Biochemist: What is the target, and where does the binder sit?

Structural biologist: It is the UPF0235 protein HKL88_03175 from a Bacteroidia bacterium, or possibly one domain of it. A nanobody covers a patch of strands and the neighbouring loops. All structures and changes in binding here come from computation, not measurement.

Biochemist: The target's sequence is: MLVIFVKVKPGASHNELHVESPNMLSVKIKAKPVDGQANRYLVDYLAEKLNISRSKITIQKGASSRMKRIALGMVQSEWDEILKKISA

The starting nanobody is: QVQLQESGGGLVQAGGSLRLSCAASGNSISDYFSGWYRQAPGKEREFVAGIIDEDVTFYADSVKGRFTISRDNAKNTVYLQMNSLKPEDTAVYYCAVDDDDESSSDDWKEYWGQGTQVTVSS

Computed backbone of the complex, before any changes:
Amino acid sequence: MLVIFVKVKPGASHNELHVESPNMLSVKIKAKPVDGQANRYLVDYLAEKLNISRSKITIQKGASSRMKRIALGMVQSEWDEILKKISA
Amino acid sequence: QVQLQESGGGLVQAGGSLRLSCAASGNSISDYFSGWYRQAPGKEREFVAGIIDEDVTFYADSVKGRFTISRDNAKNTVYLQMNSLKPEDTAVYYCAVDDDDESSSDDWKEYWGQGTQVTVSS
Repeated sequence: MLVIFVKVKPGASHNELHVESPNMLSVKIKAKPVDGQANRYLVDYLAEKLNISRSKITIQKGASSRMKRIALGMVQSEWDEILKKISA
Repeated sequence: QVQLQESGGGLVQAGGSLRLSCAASGNSISDYFSGWYRQAPGKEREFVAGIIDEDVTFYADSVKGRFTISRDNAKNTVYLQMNSLKPEDTAVYYCAVDDDDESSSDDWKEYWGQGTQVTVSS
């Protein structure tokens, strides 16, 4: 199990993902925080963008609402391969 | 509400070190993401380092192993220790803190300092 952090900017005009460091992503999502659906929207977007099953993505408690601590159901080598693909 | 003031910038020779400080006034920053960003002339602002909680840190690949972010919650201050400086590190360095204020549902609450110049000569 691998942990990464995602800094989320909700209410954006378009979805967007950037790799800030090997363990931190910056993500813009169209979903607004007041809708109560931002976390589900985020998980759906990450699953699509990272090309992995939603079941491999778990938002953990303890992070701020804008900085999400996310458990990925994978090992480091799998994550390194994903980082290469989304950084290209 | 948070106000941020950076200090510790200056001119240094390549291979040298600087320690930047970001003093926060107003609300405690202990539960918030704190980060350092930099902007060189003609370039976009880029992420340098970040900290959440006392033990979770993030670094851009270009500074990893050379820079260390830390936070002193008693002083409400974030630090950036910059070692082995290179001319490519020349930029204005900005401190930023994210505030999750639920009262502002449509606004991203980011607080930024005014920046401190770091110049690394070869």

Numbering each chain sequentially, with no antibody scheme, how do they meet?

Structural biologist: The nanobody's Phe33, Phe47, Ile52, Val56 and Phe58 cover a hydrophobic patch formed by the target's Phe5, Met24 and Met67. In CDR3, Asp98 and Glu110 form salt bridges with target Lys7, and Trp108 lies against target Lys7, Lys9 and Arg66.

Biochemist: What happens with Phe33Trp, Phe58Asn and Ser105Met together?

Structural biologist: This mutant is predicted to bind far worse, and cannot be placed reliably. In CDR1, Phe33 rests on target Met24 and Met67; in CDR2, Phe58 covers Phe5, Asn23 and Met24. Enlarging one ring and replacing the other with a polar group may spoil that fit, though no swap is isolated. Ser105, in CDR3, only grazes target Pro33. We keep the start.

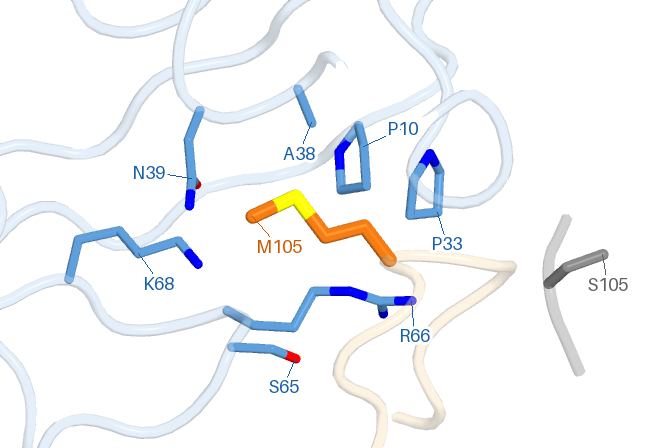
Ser105Met laid onto the earlier pose near target Pro33 and Arg66, with the old side chain gray, the new one orange and target residues blue. Each close-up shows one of several predicted models, with close polar atoms joined by dashes; only those that persist from model to model count as bonds in the text.

Biochemist: And Asp53Gly, Asp107Tyr and Trp108Asn?

Structural biologist: Predicted affinity rises, and this becomes the working design. The pose shifts. In CDR3, Asp107 hardly reaches target Arg66, whereas Tyr107 nestles among Val8, Pro10, Pro33, Ala38 and residues around Arg66, and hydrogen-bonds to Asn39. Asn108 trades tryptophan's broad packing for hydrogen bonds with Ser64 and Arg66. Position 53, in CDR2, makes no lasting contact either way. The CDR3 changes plausibly explain the gain, but the credit cannot be divided.

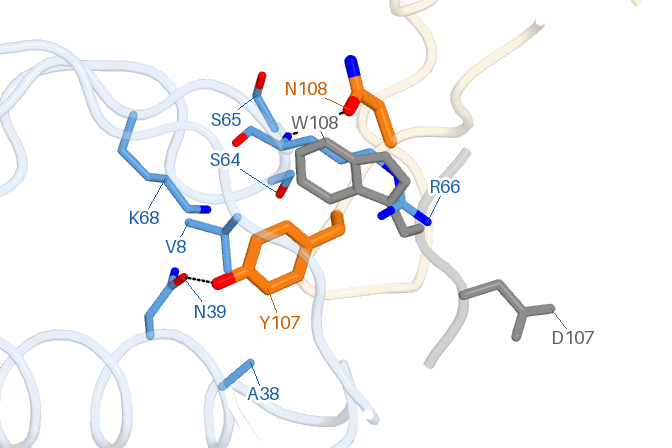
Asp107Tyr and Trp108Asn, with the old binder laid onto the new pose, near target Val8, Asn39, Ser64 and Arg66.

Biochemist: What about Phe58Asn, Ser105Asn and Asp106Pro?

Structural biologist: The mutant comes out far behind in the prediction, with no trustworthy pose. It again lacks the Phe58 ring. It also replaces CDR3's Asp106, which lies against target Pro33 and Val34 and hydrogen-bonds to the Gly36 backbone, with a proline that could constrain the loop. Ser105 has no stable contact to lose. Phe58Asn is a recurring suspect, but never appears alone.

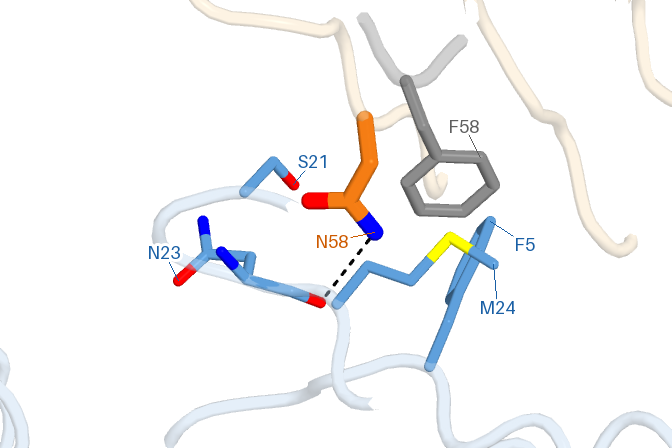
Phe58Asn beside target Phe5, Asn23 and Met24.

Biochemist: How does Glu110Gln fare alone?

Structural biologist: It is predicted to be severely damaging, and the pose becomes uncertain. Glu110 forms a salt bridge with target Lys7 and leans on Arg66. Glutamine has nearly the same shape but no charge, suggesting that negative charge matters beside these basic residues.

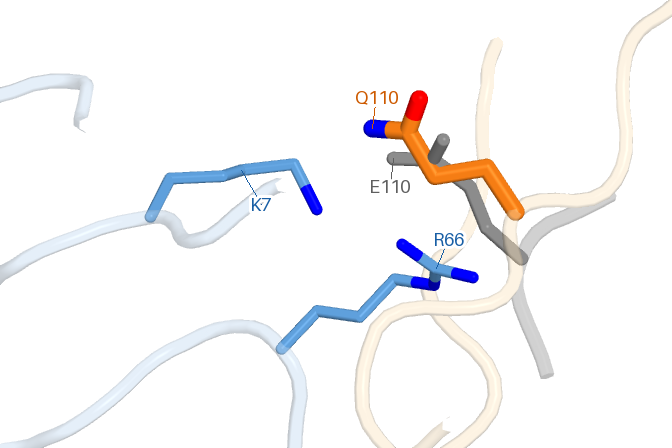
Glu110Gln laid onto the earlier pose, beside target Lys7 and Arg66.

Biochemist: And Val56Thr with Asp106Glu?

Structural biologist: The pair is predicted to be tolerated, with no real change, so neither is kept. In CDR2, threonine meets target Phe5 as the similarly shaped valine does. Glu106 keeps the charge but only brushes Pro33, so aspartate's packing and its bond to Gly36 seem dispensable.

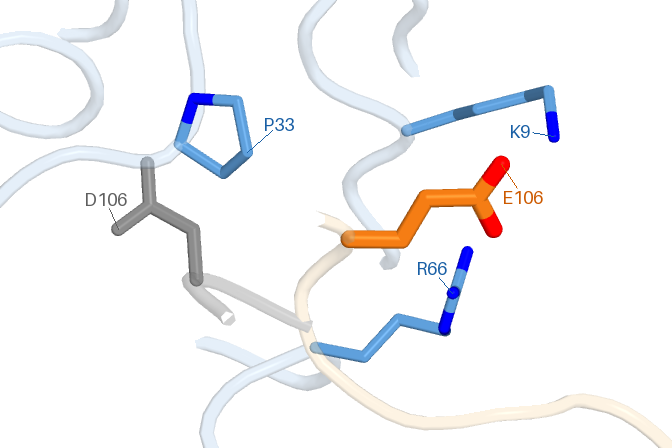
Asp106Glu, with the old binder laid onto the new pose, near target Lys9, Pro33 and Arg66.

Biochemist: What do Ile52Gln, Asp106Leu and Tyr107His do?

Structural biologist: This mutant is expected to be a weaker binder. Ile52, in CDR2, sits against target Phe5 and Met67, while polar glutamine scarcely reaches Met67. Neither Leu106 nor His107 holds a steady contact. The pose shifts, and framework Tyr37 gains a hydrogen bond to target Lys7, apparently too little to compensate. Any of the swaps could contribute.

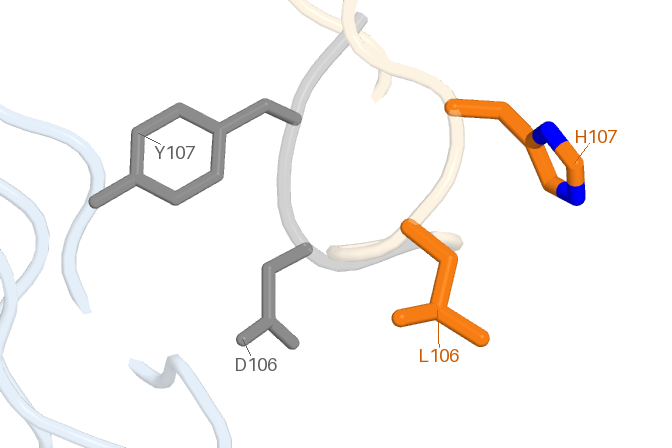
Tyr107His and Asp106Leu, with the old binder laid onto the new pose and no target residue close enough to draw.

Biochemist: And Val56Ala, Ser105Ile and Asn108Asp?

Structural biologist: Predicted affinity falls steeply. Ala56 still touches target Phe5, and Ile105 gains contact with Lys68. But the pose moves, and Asp108 loses asparagine's hydrogen bonds with Ser64 and Arg66. Aspartate's side chain cannot donate a hydrogen bond, which may matter, although the other swaps cloud that reading.

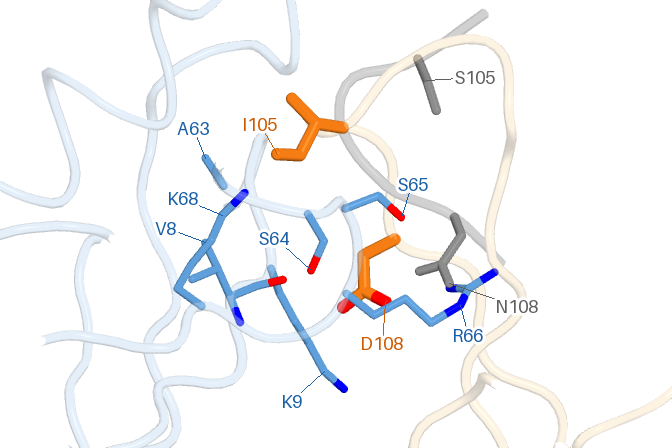
Ser105Ile and Asn108Asp, with the old binder laid onto the new pose, near target Ser64, Arg66 and Lys68.

Biochemist: What does Asp106Leu do by itself?

Structural biologist: It is predicted to bind worse. Leucine loses the contacts with target Pro33, Val34 and Gly36. Glutamate gives up most of those without an evident penalty, so contacts alone don't explain this. I infer that the position prefers an acidic, or at least polar, side chain.

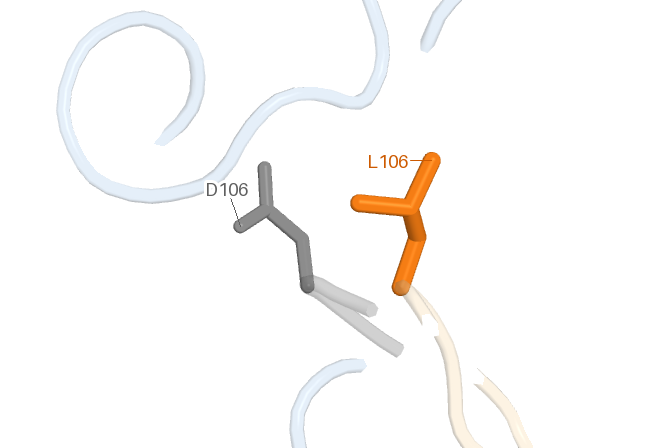
Asp106Leu, with the old binder laid onto the new pose and no target residue within drawing range.

Biochemist: How about Ile52Tyr with Glu102Asp?

Structural biologist: The pair is predicted to be advantageous, and both enter the working design. Tyr52 meets target Phe5 and Met67 as isoleucine does, but with a broad ring. In CDR3, the shorter Asp102 stays against Ser64 and adds a hydrogen bond to the Ser65 backbone. The pose shifts, and the nanobody's Asp100 gains a bond to the Arg66 backbone. Glu110 loses its hold on Lys7 and Arg66, so that particular salt bridge is not needed in every pose. Either swap could drive the gain.

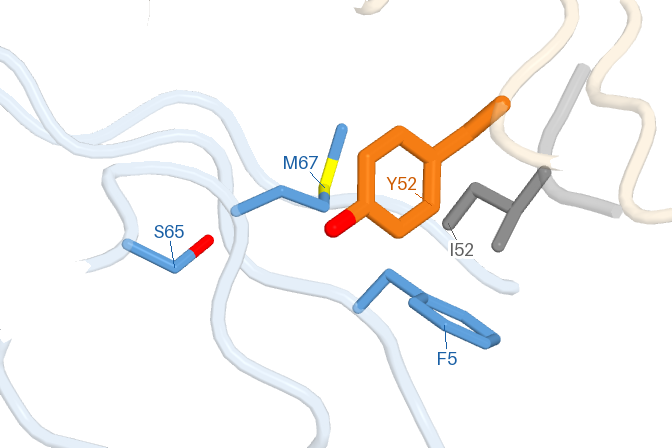
Ile52Tyr beside target Phe5, Ser65 and Met67.

Biochemist: And Phe33Gln with Tyr59His?

Structural biologist: Expect a much weaker binder, with no dependable pose. Phe33 now lies against target Lys7, Met24 and Met67, a largely greasy surface that would suit glutamine poorly. Tyr59, in CDR2, only skims Glu20, Ser21 and Pro22, making the lost Phe33 ring the likelier cause.

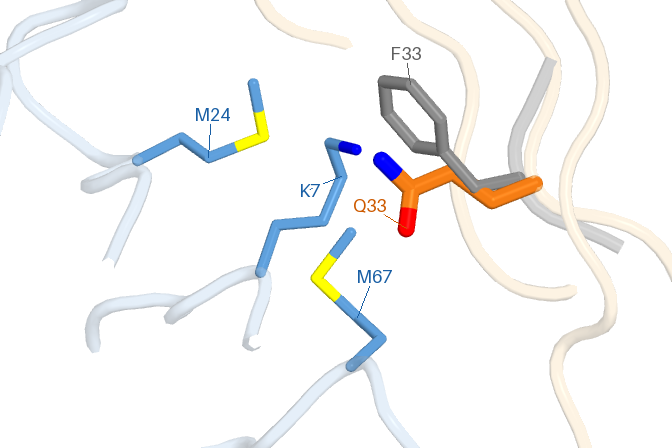
Phe33Gln laid onto the earlier pose, beside target Lys7, Met24 and Met67.

Biochemist: What about Tyr59Ala and Asp102Asn?

Structural biologist: They come out level in the prediction and are not kept. Ala59 remains at the fringe, near target Ser21 and Pro22. Asn102 loses the backbone hydrogen bond but rests on Ser64 and Ser65, so a charge appears unnecessary there.

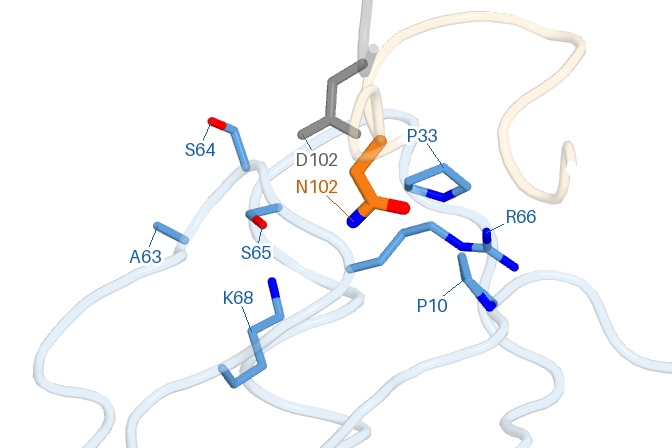
Asp102Asn near target Ser64, Ser65 and Arg66.

Biochemist: And Tyr59His with Asp102Ser?

Structural biologist: Predicted affinity is about unchanged, and the working design stays. His59 is peripheral too, which adds to the suspicion of Phe33Gln earlier. Ser102 makes no lasting contact, and Tyr107 slips off target Pro10, yet little changes. Aspartate's own contacts seem to contribute little.

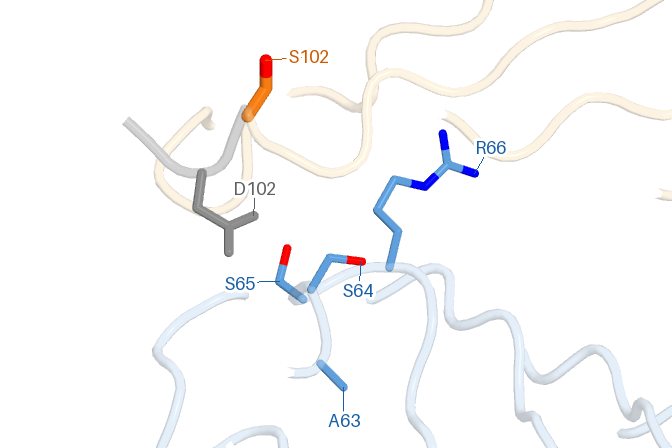
Asp102Ser near target Ala63, Ser64, Ser65 and Arg66.

Biochemist: What does Asp102Leu do?

Structural biologist: It is predicted to bind better, and joins the working design. Leucine gives up the hydrogen bond but spreads across target Ser64, Ser65 and Arg66, while Asn108 gains contact with Lys9. Since the small polar residues look interchangeable here, added nonpolar contact is the likely benefit.

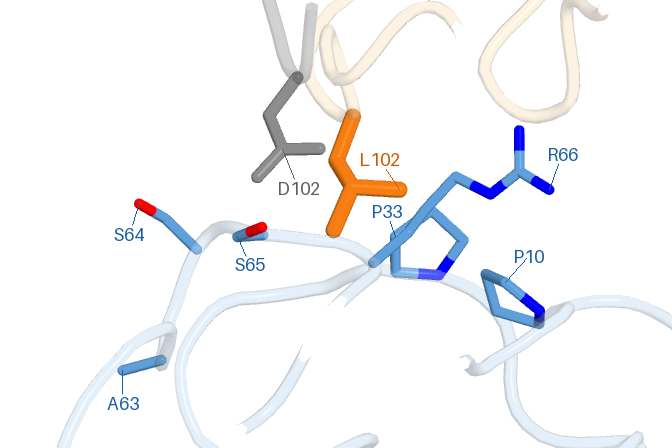
Asp102Leu near target Pro33, Ser64, Ser65 and Arg66.

Biochemist: And Tyr52Met?

Structural biologist: Predicted affinity drops sharply. Local contacts don't explain it: Tyr52 now rests only on target Met67, while methionine reaches Phe5 too. Elsewhere, Thr57 loses its backbone hydrogen bond to target Asn23, and Asp100 and Leu102 lose packing against Ser65 and Ser64. Glu110 regains Lys7 and Tyr107 touches Gly11, apparently without making up the loss. A rigid ring may seat the binder better than a flexible chain.

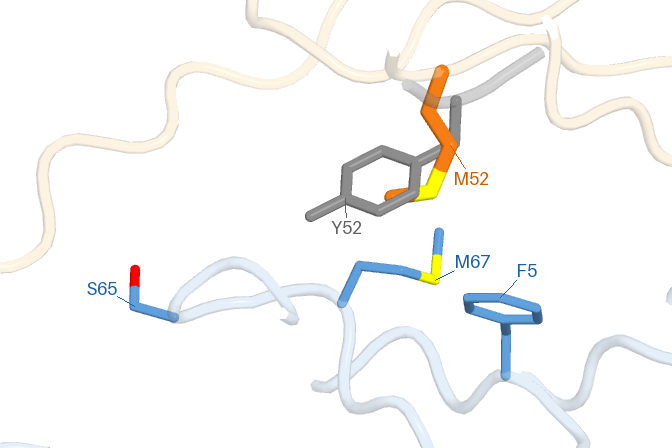
Tyr52Met beside target Phe5, Ser65 and Met67.

Biochemist: How does Tyr107Glu fare?

Structural biologist: It comes out behind in the prediction. In this pose the tyrosine lies against target Pro10 and Pro33, natural partners for an aromatic ring. Glutamate leaves both and merely brushes Arg66. The Thr57 bond and Asn108's contact with Lys9 also go, though Asp101 gains a backbone bond to Arg66. Charge seems a poor substitute for packing here.

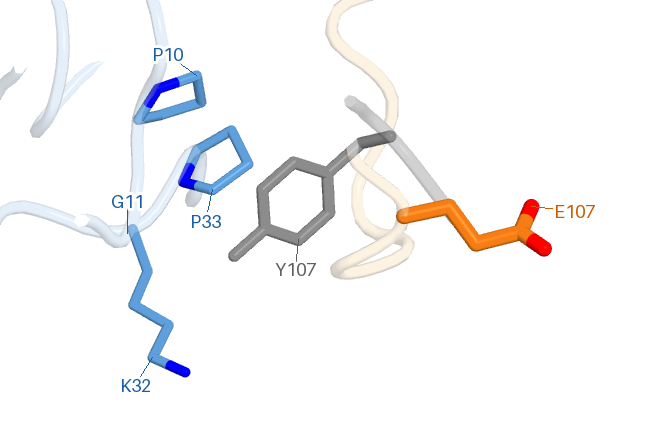
Tyr107Glu near target Pro10, Gly11, Lys32 and Pro33.

Biochemist: And Tyr52Phe with Asp100Thr?

Structural biologist: Together they are predicted to be tolerated, without a gain, and are not kept. Phe52 touches target Phe5 and Met67, suggesting that the ring matters more than the hydroxyl. In CDR3, Thr100 still hydrogen-bonds with Ser65 and the Arg66 backbone, and lies against Arg66 and Met67. Glu110 also regains its salt bridge to Lys7.

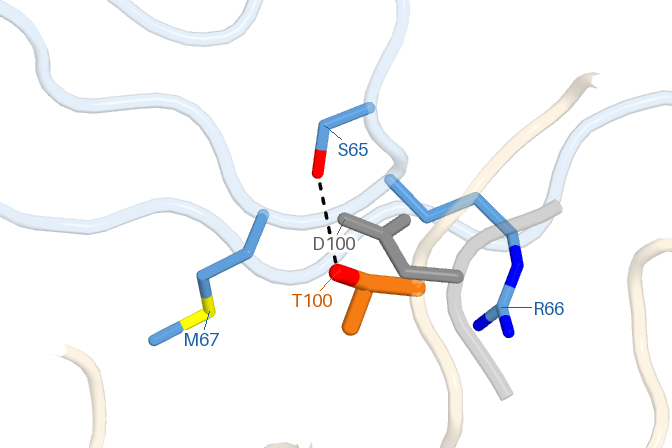
Asp100Thr beside target Ser65, Arg66 and Met67.

Biochemist: Which design is best overall?

Structural biologist: The one carrying Ile52Tyr, Asp53Gly, Glu102Leu, Asp107Tyr and Trp108Asn. It is predicted to bind far better than the start, with a confidently modelled interface. Its sequence is: QVQLQESGGGLVQAGGSLRLSCAASGNSISDYFSGWYRQAPGKEREFVAGIYGEDVTFYADSVKGRFTISRDNAKNTVYLQMNSLKPEDTAVYYCAVDDDDLSSSDYNKEYWGQGTQVTVSS

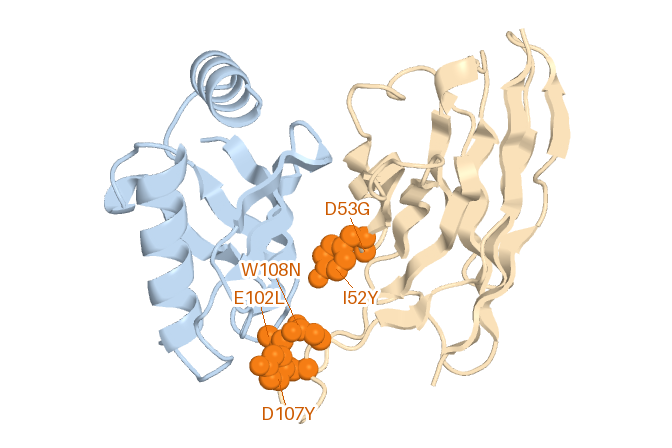
The final complex, with the target pale blue, the binder pale orange and side chains that differ from the start as orange spheres.

Biochemist: So what does this target want from a binder?

Structural biologist: The predictions favor aromatic cover over the target's Phe5, Met24 and Met67, supplied by the binder's Phe33, Phe58 and a ring at 52. They favor acids facing its basic residues: in the final model, Asp98 pairs with Lys7 and Arg66, and Glu110 with Lys9 and Arg66. CDR3 does best with leucine at 102 along the target's Ser64 to Arg66 loop, tyrosine at 107 against its prolines, a hydrogen-bonding residue at 100 and an acid at 106. Asn108, which ends up bonding to the target's Pro10 backbone, looks worth keeping, while position 59 seems permissive.

The predictions argue against neutralizing Glu110, or placing methionine at 52, leucine at 106 or glutamate at 107. Polar replacements for Phe33 and Phe58, and aspartate at 108, also look risky, though they appear only alongside other swaps.